A binder for this site had to cover nonpolar side chains on a largely helical surface while accommodating the charged residues and histidines around them. The target was a putative Se/S carrier protein-like domain-containing protein from Eubacteriales, and the binder was a 118-residue nanobody. All structures and binding outcomes here were computed, not measured.

Target sequence: MSYMEEYGLIAFSSRQHAIHFSDILKLAGCPVQLVSTPREISLGCGLSIKFPITLTSKVMKVYERYKHPITGFYHIRRIGNRTQIMRIPC

Starting nanobody: EVQLVESGGGVVQPGRSLRLSCAASGFKIRLYFMHWVRQAPGKGLEWIGNINPLGITDYNPSLKSLVTISRDDSTNTLYLQMNSLRAEDTAIYYCAREDLVTEELDYWGKGTLVTVSS

Backbone model:
């Protein structure tokens, strides 16, 4: 059957906030990547932080303490040609 | 090596203002919650306030109108501005770093003594 790709994403409207929070997450032991915000989430220029879905709880705990301005938290799942985007309440 | 060094303490008259500095090395203060704490002679520790990585401050309600915390990321230095000093503000003033994971104050400076005396 078709493969699925699954990851967490934090979308930002500010590049500086995305870079800043990615540095904090790396120091907290979360292996994260800066990526362009997917067009399904935002049509403008934006940076997002991509993180392993298994680290969602740890990433959210750091976010709750630091509260950098974000557009939202998401889980993204690709199933064949389809992309599922699930917004996580935070 | 993580180090925090406070300075700017001394003897000051009541009603005056004083600014304390905390020079940090071995880490970037822009990535951490940084705190000021004081200890009056014979008393326990009293939390003054903090500044988060975004520059947002939070203060002990009893001191809020008298103190301001700021930082300069380019010099990696934390500041405490104290106004309208009173005799009860006599204390050793410490800066401290909050650990990213445990949220405990893991590194402290040696402190700087402020004496408010007529």
């Amino acid at each position: 059957m078709s493969y699925m790709e699954e990851y967490g994403l934090i979308a930002f409207s500010s590049r500086q906030h995305a870079i800043h929070f990615s540095d904090i997450l790396k120091l907290a032991g979360c292996p994260v990547q800066l990526v362009s915000t997917p067009r399904e989430i935002s049509l403008g220029c934006g940076l997002s932080i991509k993180f392993p879905i298994t680290l969602t709880s740890k990433v959210m705990k750091v976010y709750e303490r630091y509260k950098h301005p974000i557009t939202g938290f998401y889980h993204i799942r690709r199933i064949g040609n389809r992309t599922q985007i699930m917004r996580i309440p935070c | 090596e993580v180090q925090l060094v406070e300075s700017g303490g001394g003897v000051v008259q009541p009603g005056r203002s004083l600014r304390l500095s905390c020079a940090a090395s071995g880490f970037k203060i822009r990535l951490y919650f940084m705190h000021w704490v004081r200890q009056a002679p014979g008393k326990g520790l009293e939390w003054i306030g903090n500044i988060n990585p975004l520059g947002i401050t939070d203060y002990n309600p009893s001191l809020k109108s008298l103190v301001t915390i700021s930082r300069d990321d380019s010099t990696n230095t934390l500041y405490l501005q104290m106004n309208s000093l009173r005799a009860e503000d006599t204390a050793i003033y410490y800066c401290a770093r909050e650990d990213l994971v445990t949220e405990e104050l893991d590194y402290w400076g040696k402190g700087t003594l402020v004496t408010v005396s007529s």

Numbering is sequential along each chain and follows no antibody scheme. Each mutant was compared with the parent sequence, meaning the best design up to that point.

The first mutant changed leucine 54 to proline in the binder's CDR2, where the leucine had rested against target His68. The substitution sharply reduced predicted binding. No reliable model of the complex emerged, but proline probably lacked the reach to meet His68 and may also have strained the loop.

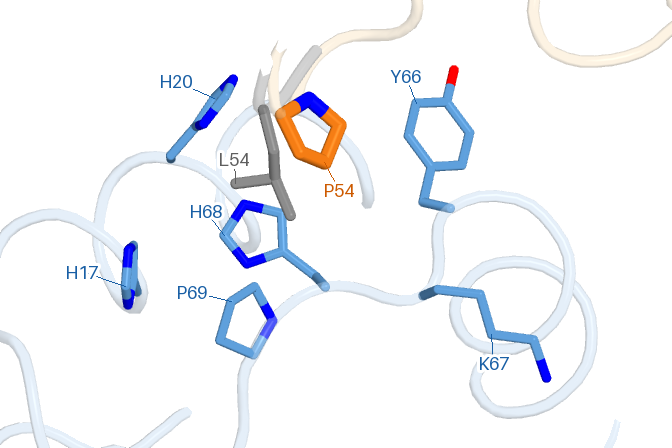
Leucine 54 (gray) to proline (orange), with target residues in blue, including His20, Tyr66 and His68. In every panel, a dashed line is a polar contact in that particular model; a bond that most other predictions lack is treated as absent in the text.

Changing leucine 54 to isoleucine offered the same His68 a side chain of equal size. With this substitution, the target was expected to be held more weakly. Ile54 still touched His68, and binder Asn52 gained a hydrogen bond to the backbone of target Tyr66, so the contacts did not explain the loss. Branching nearer the backbone may have fitted less well.

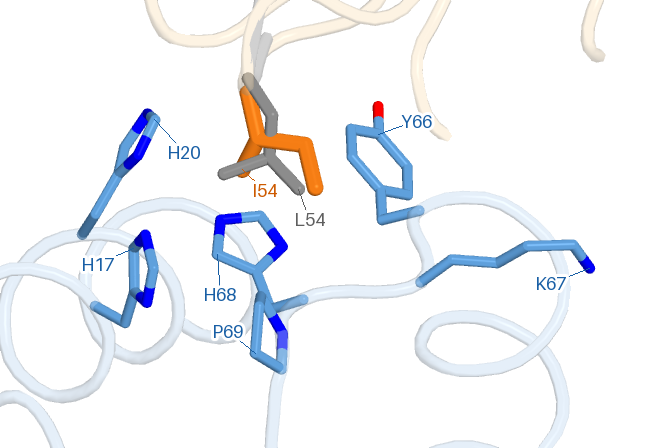
Leucine 54 to isoleucine, shown with target Tyr66, Lys67, His68 and Pro69.

Next door, proline 53 to leucine replaced a ring that lay against target Ile24 and Tyr66. This mutant was predicted to be a far worse binder than the parent sequence. It could not be placed with confidence, perhaps because the compact ring had both fitted the available space and shaped CDR2.

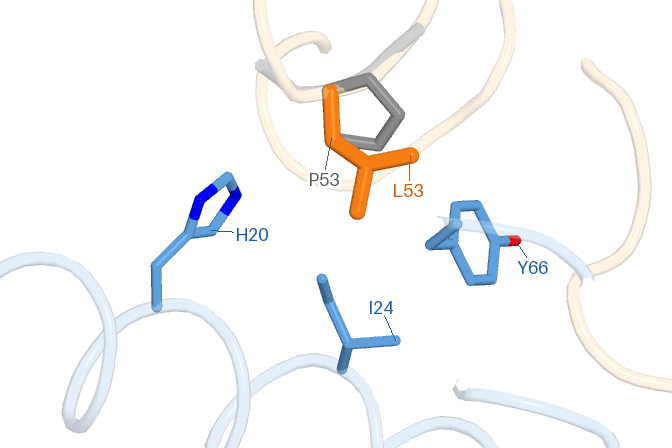
Proline 53 to leucine, with target His20, Ile24 and Tyr66.

In CDR3, leucine 100 to arginine altered a side chain that contacted target Leu27 and Tyr66. Computed binding fell steeply. There was no dependable structure to inspect, although burying a charge against those largely nonpolar side chains would probably have been costly.

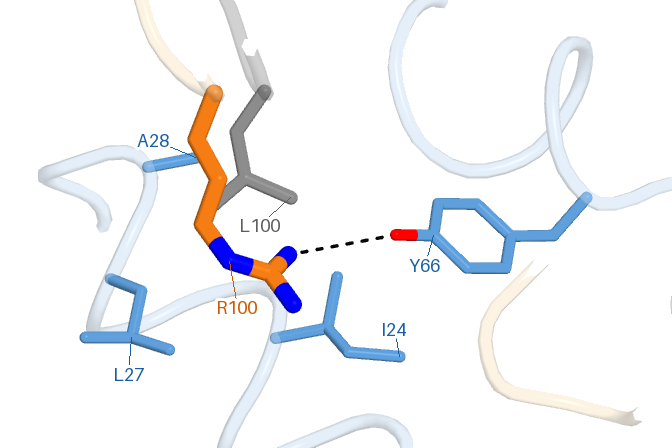
Leucine 100 to arginine, with target Ile24, Leu27, Ala28 and Tyr66.

In CDR1, phenylalanine 33 to valine exchanged the ring that met target Arg65 and Tyr66 for a small branched group. The modelled grip on the target weakened. Val33 kept Tyr66 but lost Arg65, suggesting that it was too short to span both. Elsewhere, binder Leu31 lost its backbone hydrogen bond to Tyr66 and picked up a contact with target Asp23. New polar links from binder Leu100 and Glu103 to Arg65 evidently did not compensate.

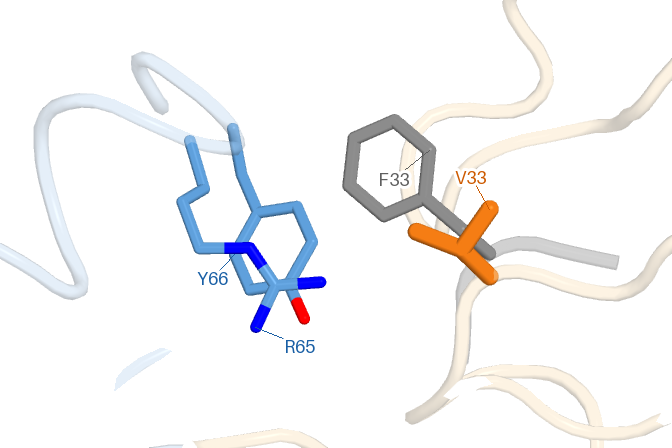
Phenylalanine 33 to valine, with target Arg65 and Tyr66.

Leucine 54 to histidine put an imidazole in place of the side chain touching target His68. The result was a much poorer predicted binder than the parent sequence, with no trustworthy bound arrangement. Taken with proline and isoleucine, this suggested that the position depended on leucine's particular shape as well as its nonpolar character.

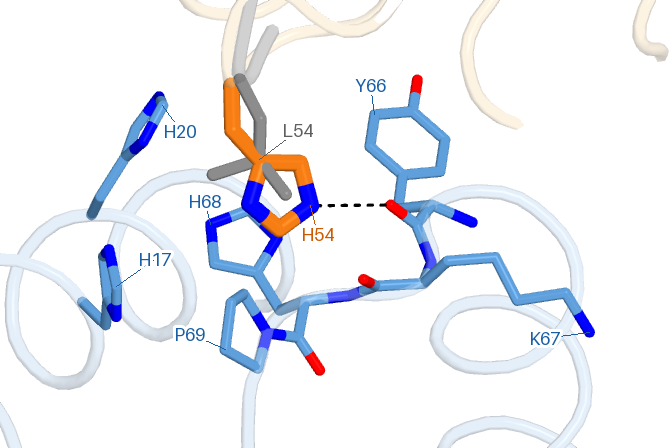
Leucine 54 to histidine, shown with target His17, His20 and His68.

Proline 53 to isoleucine introduced a beta-branched residue where the ring had met target Ile24 and Tyr66. This greatly reduced predicted binding, and the geometry of the complex remained uncertain. As with leucine, extra hydrophobic bulk seemed unable to stand in for proline's compactness or rigidity.

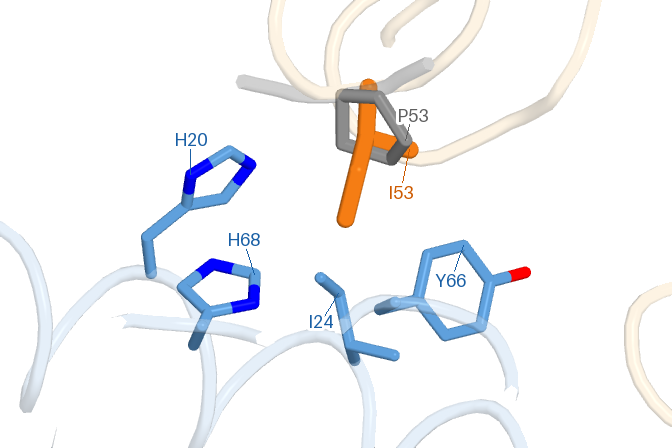
Proline 53 to isoleucine, with target His20, Ile24, Tyr66 and His68.

Leucine 31 to proline changed a CDR1 residue that leaned on target Ile24 and Leu27 and made a backbone hydrogen bond to Tyr66. The mutant was expected to hold the target far more weakly. Its contacts could not be assigned reliably, but proline would have shortened the side chain's reach and may have distorted the loop.

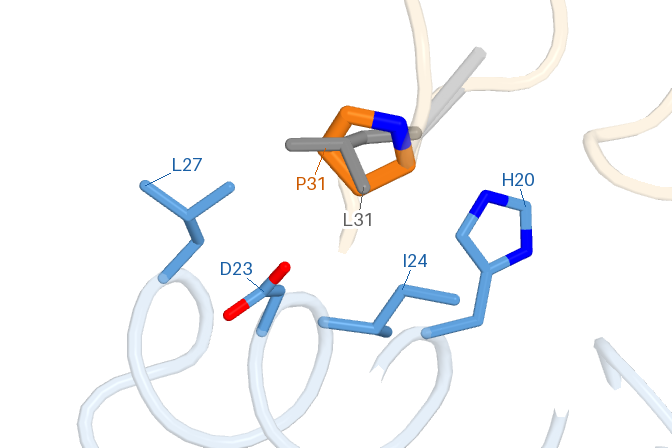
Leucine 31 to proline, with target His20, Asp23, Ile24 and Leu27.

Glutamate 103 to aspartate shortened a CDR3 side chain lying along target Arg65 while keeping its charge. This mutant was computed to bind less well than the parent sequence. No convincing complex was obtained, so the idea that glutamate's extra methylene helped it reach Arg65 remained an inference.

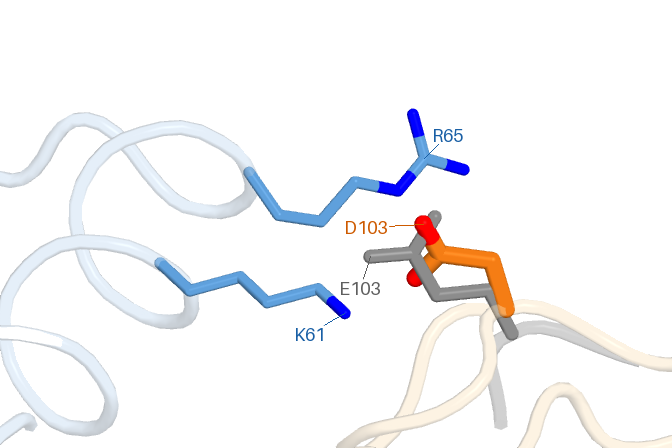
Glutamate 103 to aspartate, with target Lys61 and Arg65.

Proline 53 to tryptophan brought an indole to the position facing target Ile24 and Tyr66. Predicted binding dropped heavily, and the model settled on no credible placement. Three larger residues had now fared alike, consistent with a tight space, a need for proline's backbone constraint, or both.

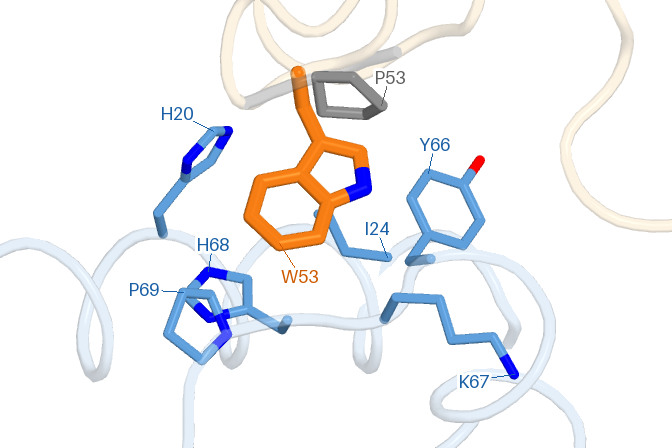
Proline 53 to tryptophan, shown with target His20, Ile24, Tyr66 and His68.

Phenylalanine 33 to isoleucine replaced the ring against target Arg65 and Tyr66 with a side chain one carbon larger than valine. The target was predicted to be held more tightly, and this mutant became the parent sequence. Ile33 retained both contacts, while binder Leu100 gained one with target Ala28. The backbone hydrogen bond from binder Leu31 to Tyr66 disappeared here too, so its loss alone was unlikely to explain the valine result. Adequate reach apparently mattered more than aromaticity.

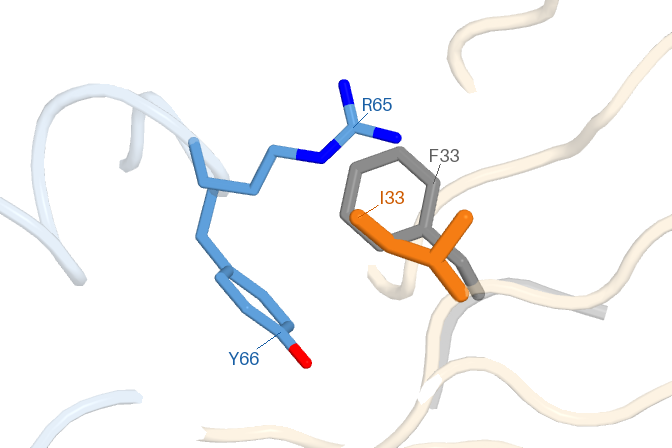
Phenylalanine 33 to isoleucine, with target Arg65 and Tyr66.

On that background, arginine 30 to serine changed a CDR1 residue that formed a salt bridge with target Asp23 and a backbone hydrogen bond to His20. The mutant was a worse predicted binder than the parent sequence. Ser30 preserved the hydrogen bond but not the salt bridge, which was the likely source of the difference.

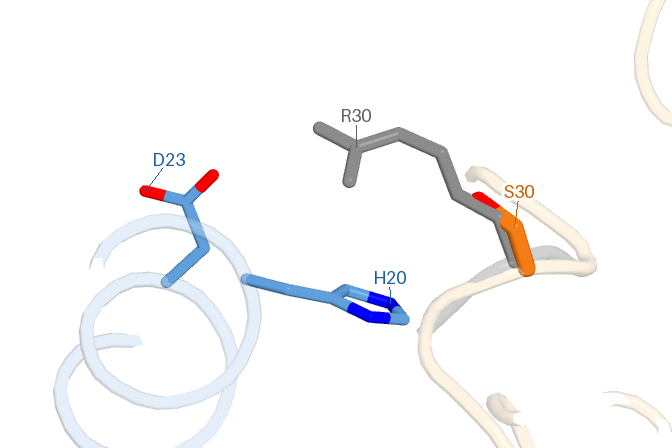
Arginine 30 to serine, with target His20 and Asp23.

Leucine 31 to tyrosine placed a phenol where the leucine had touched target Ile24 and Leu27. Computed binding improved greatly, and Tyr31 joined Ile33 in the parent sequence. The tyrosine kept both contacts, extended over target His20 and Asp23, and hydrogen-bonded to Asp23. Binder Arg30 lost its salt bridge to that aspartate, but the broader packing and new hydrogen bond probably more than repaid it.

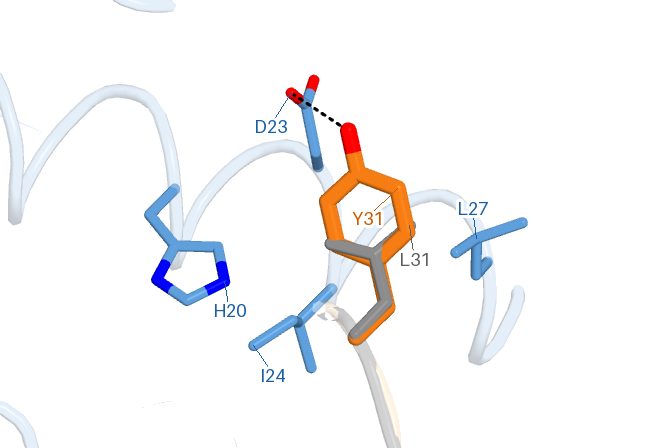
Leucine 31 to tyrosine, with target His20, Asp23, Ile24 and Leu27.

Tyrosine 32 to proline altered the neighbouring binder residue, which only grazed target Leu27 and Tyr66. The expected hold on the target became much weaker. Pro32 still brushed Tyr66, and so small a change in contact hardly explained the result. Proline may instead have disturbed the backbone that positioned Tyr31 and Ile33.

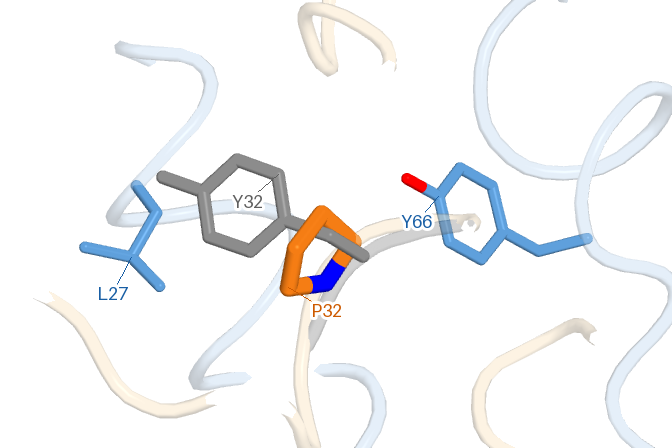
Tyrosine 32 to proline, with target Leu27 and Tyr66.

Leucine 100 to isoleucine moved the branch point of a side chain that by then met target Leu27, Ala28 and Tyr66. This mutant was predicted to bind better than the parent sequence and took its place. Ile100 kept those partners and added target Ile24 and Val62, while binder Tyr32 settled against Leu27. With size unchanged, the gain probably came from a closer match in shape.

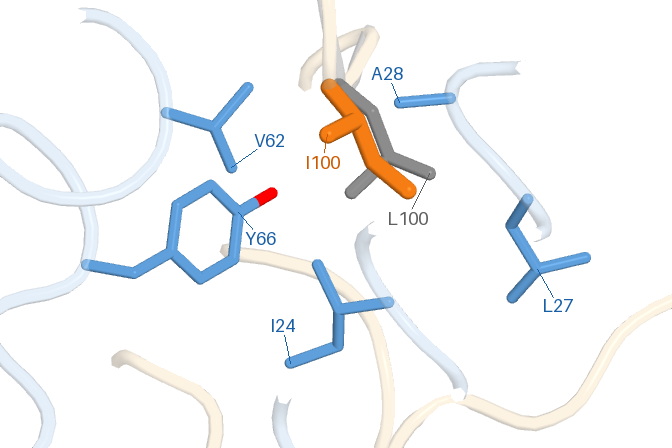
Leucine 100 to isoleucine, with target Ile24, Leu27, Ala28, Val62 and Tyr66.

Isoleucine 100 to proline then set a ring into that same patch of the target. The substitution reduced predicted binding. Pro100 retained only Leu27 and Ala28, presumably covering too little of the surface. Binder Ile56 gained a contact with target Lys67, but the binder lost the Tyr31 hydrogen bond to Asp23, along with the packing of Val101 and Glu103 against target Lys58 and Arg65, respectively.

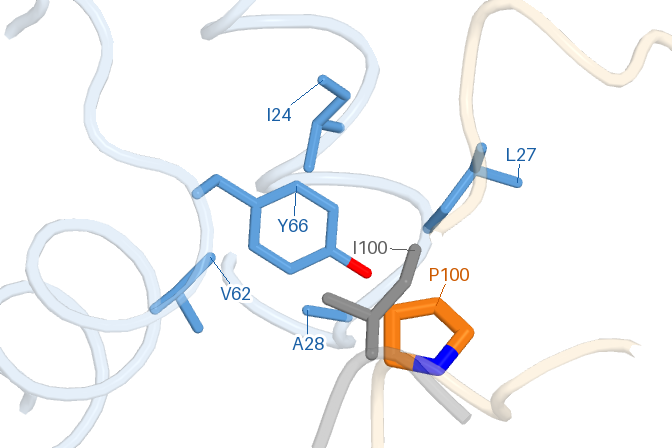
Isoleucine 100 to proline, with target Ile24, Leu27, Ala28, Val62 and Tyr66.

The best design of the series therefore combined phenylalanine 33 to isoleucine, leucine 31 to tyrosine and leucine 100 to isoleucine. It was predicted to bind far better than the starting nanobody, and its interface was modelled with confidence.

Final nanobody: EVQLVESGGGVVQPGRSLRLSCAASGFKIRYYIMHWVRQAPGKGLEWIGNINPLGITDYNPSLKSLVTISRDDSTNTLYLQMNSLRAEDTAIYYCAREDIVTEELDYWGKGTLVTVSS

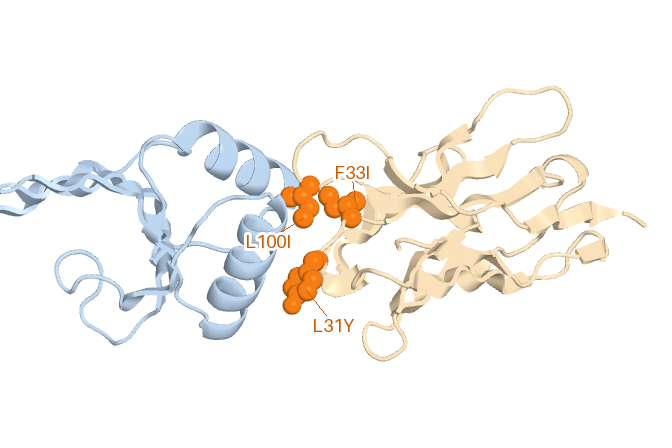
The final complex, with the target pale blue, the binder pale orange and the side chains that differ from the start as orange spheres.

Overall, the predictions favored a binder that closely covered target Ile24, Leu27 and Tyr66 and supplied polar partners nearby. Binder position 31 did best with tyrosine, which could both pack broadly and hydrogen-bond to target Asp23. Isoleucine suited position 33, where it spanned target Arg65 and Tyr66, and position 100, where it fitted the nonpolar patch out to Val62. In CDR2, the preference was for compact Pro53 and for Leu54 against target His68. Binder Arg30 and Glu103 both outperformed shorter replacements, while the salt bridge from Glu98 to target Arg65 and the contacts of Val101 were present but untested. The predictions argued against bulk at 53, arginine at 100, a side chain as short as valine at 33, and new prolines at 31, 32, 54 or 100.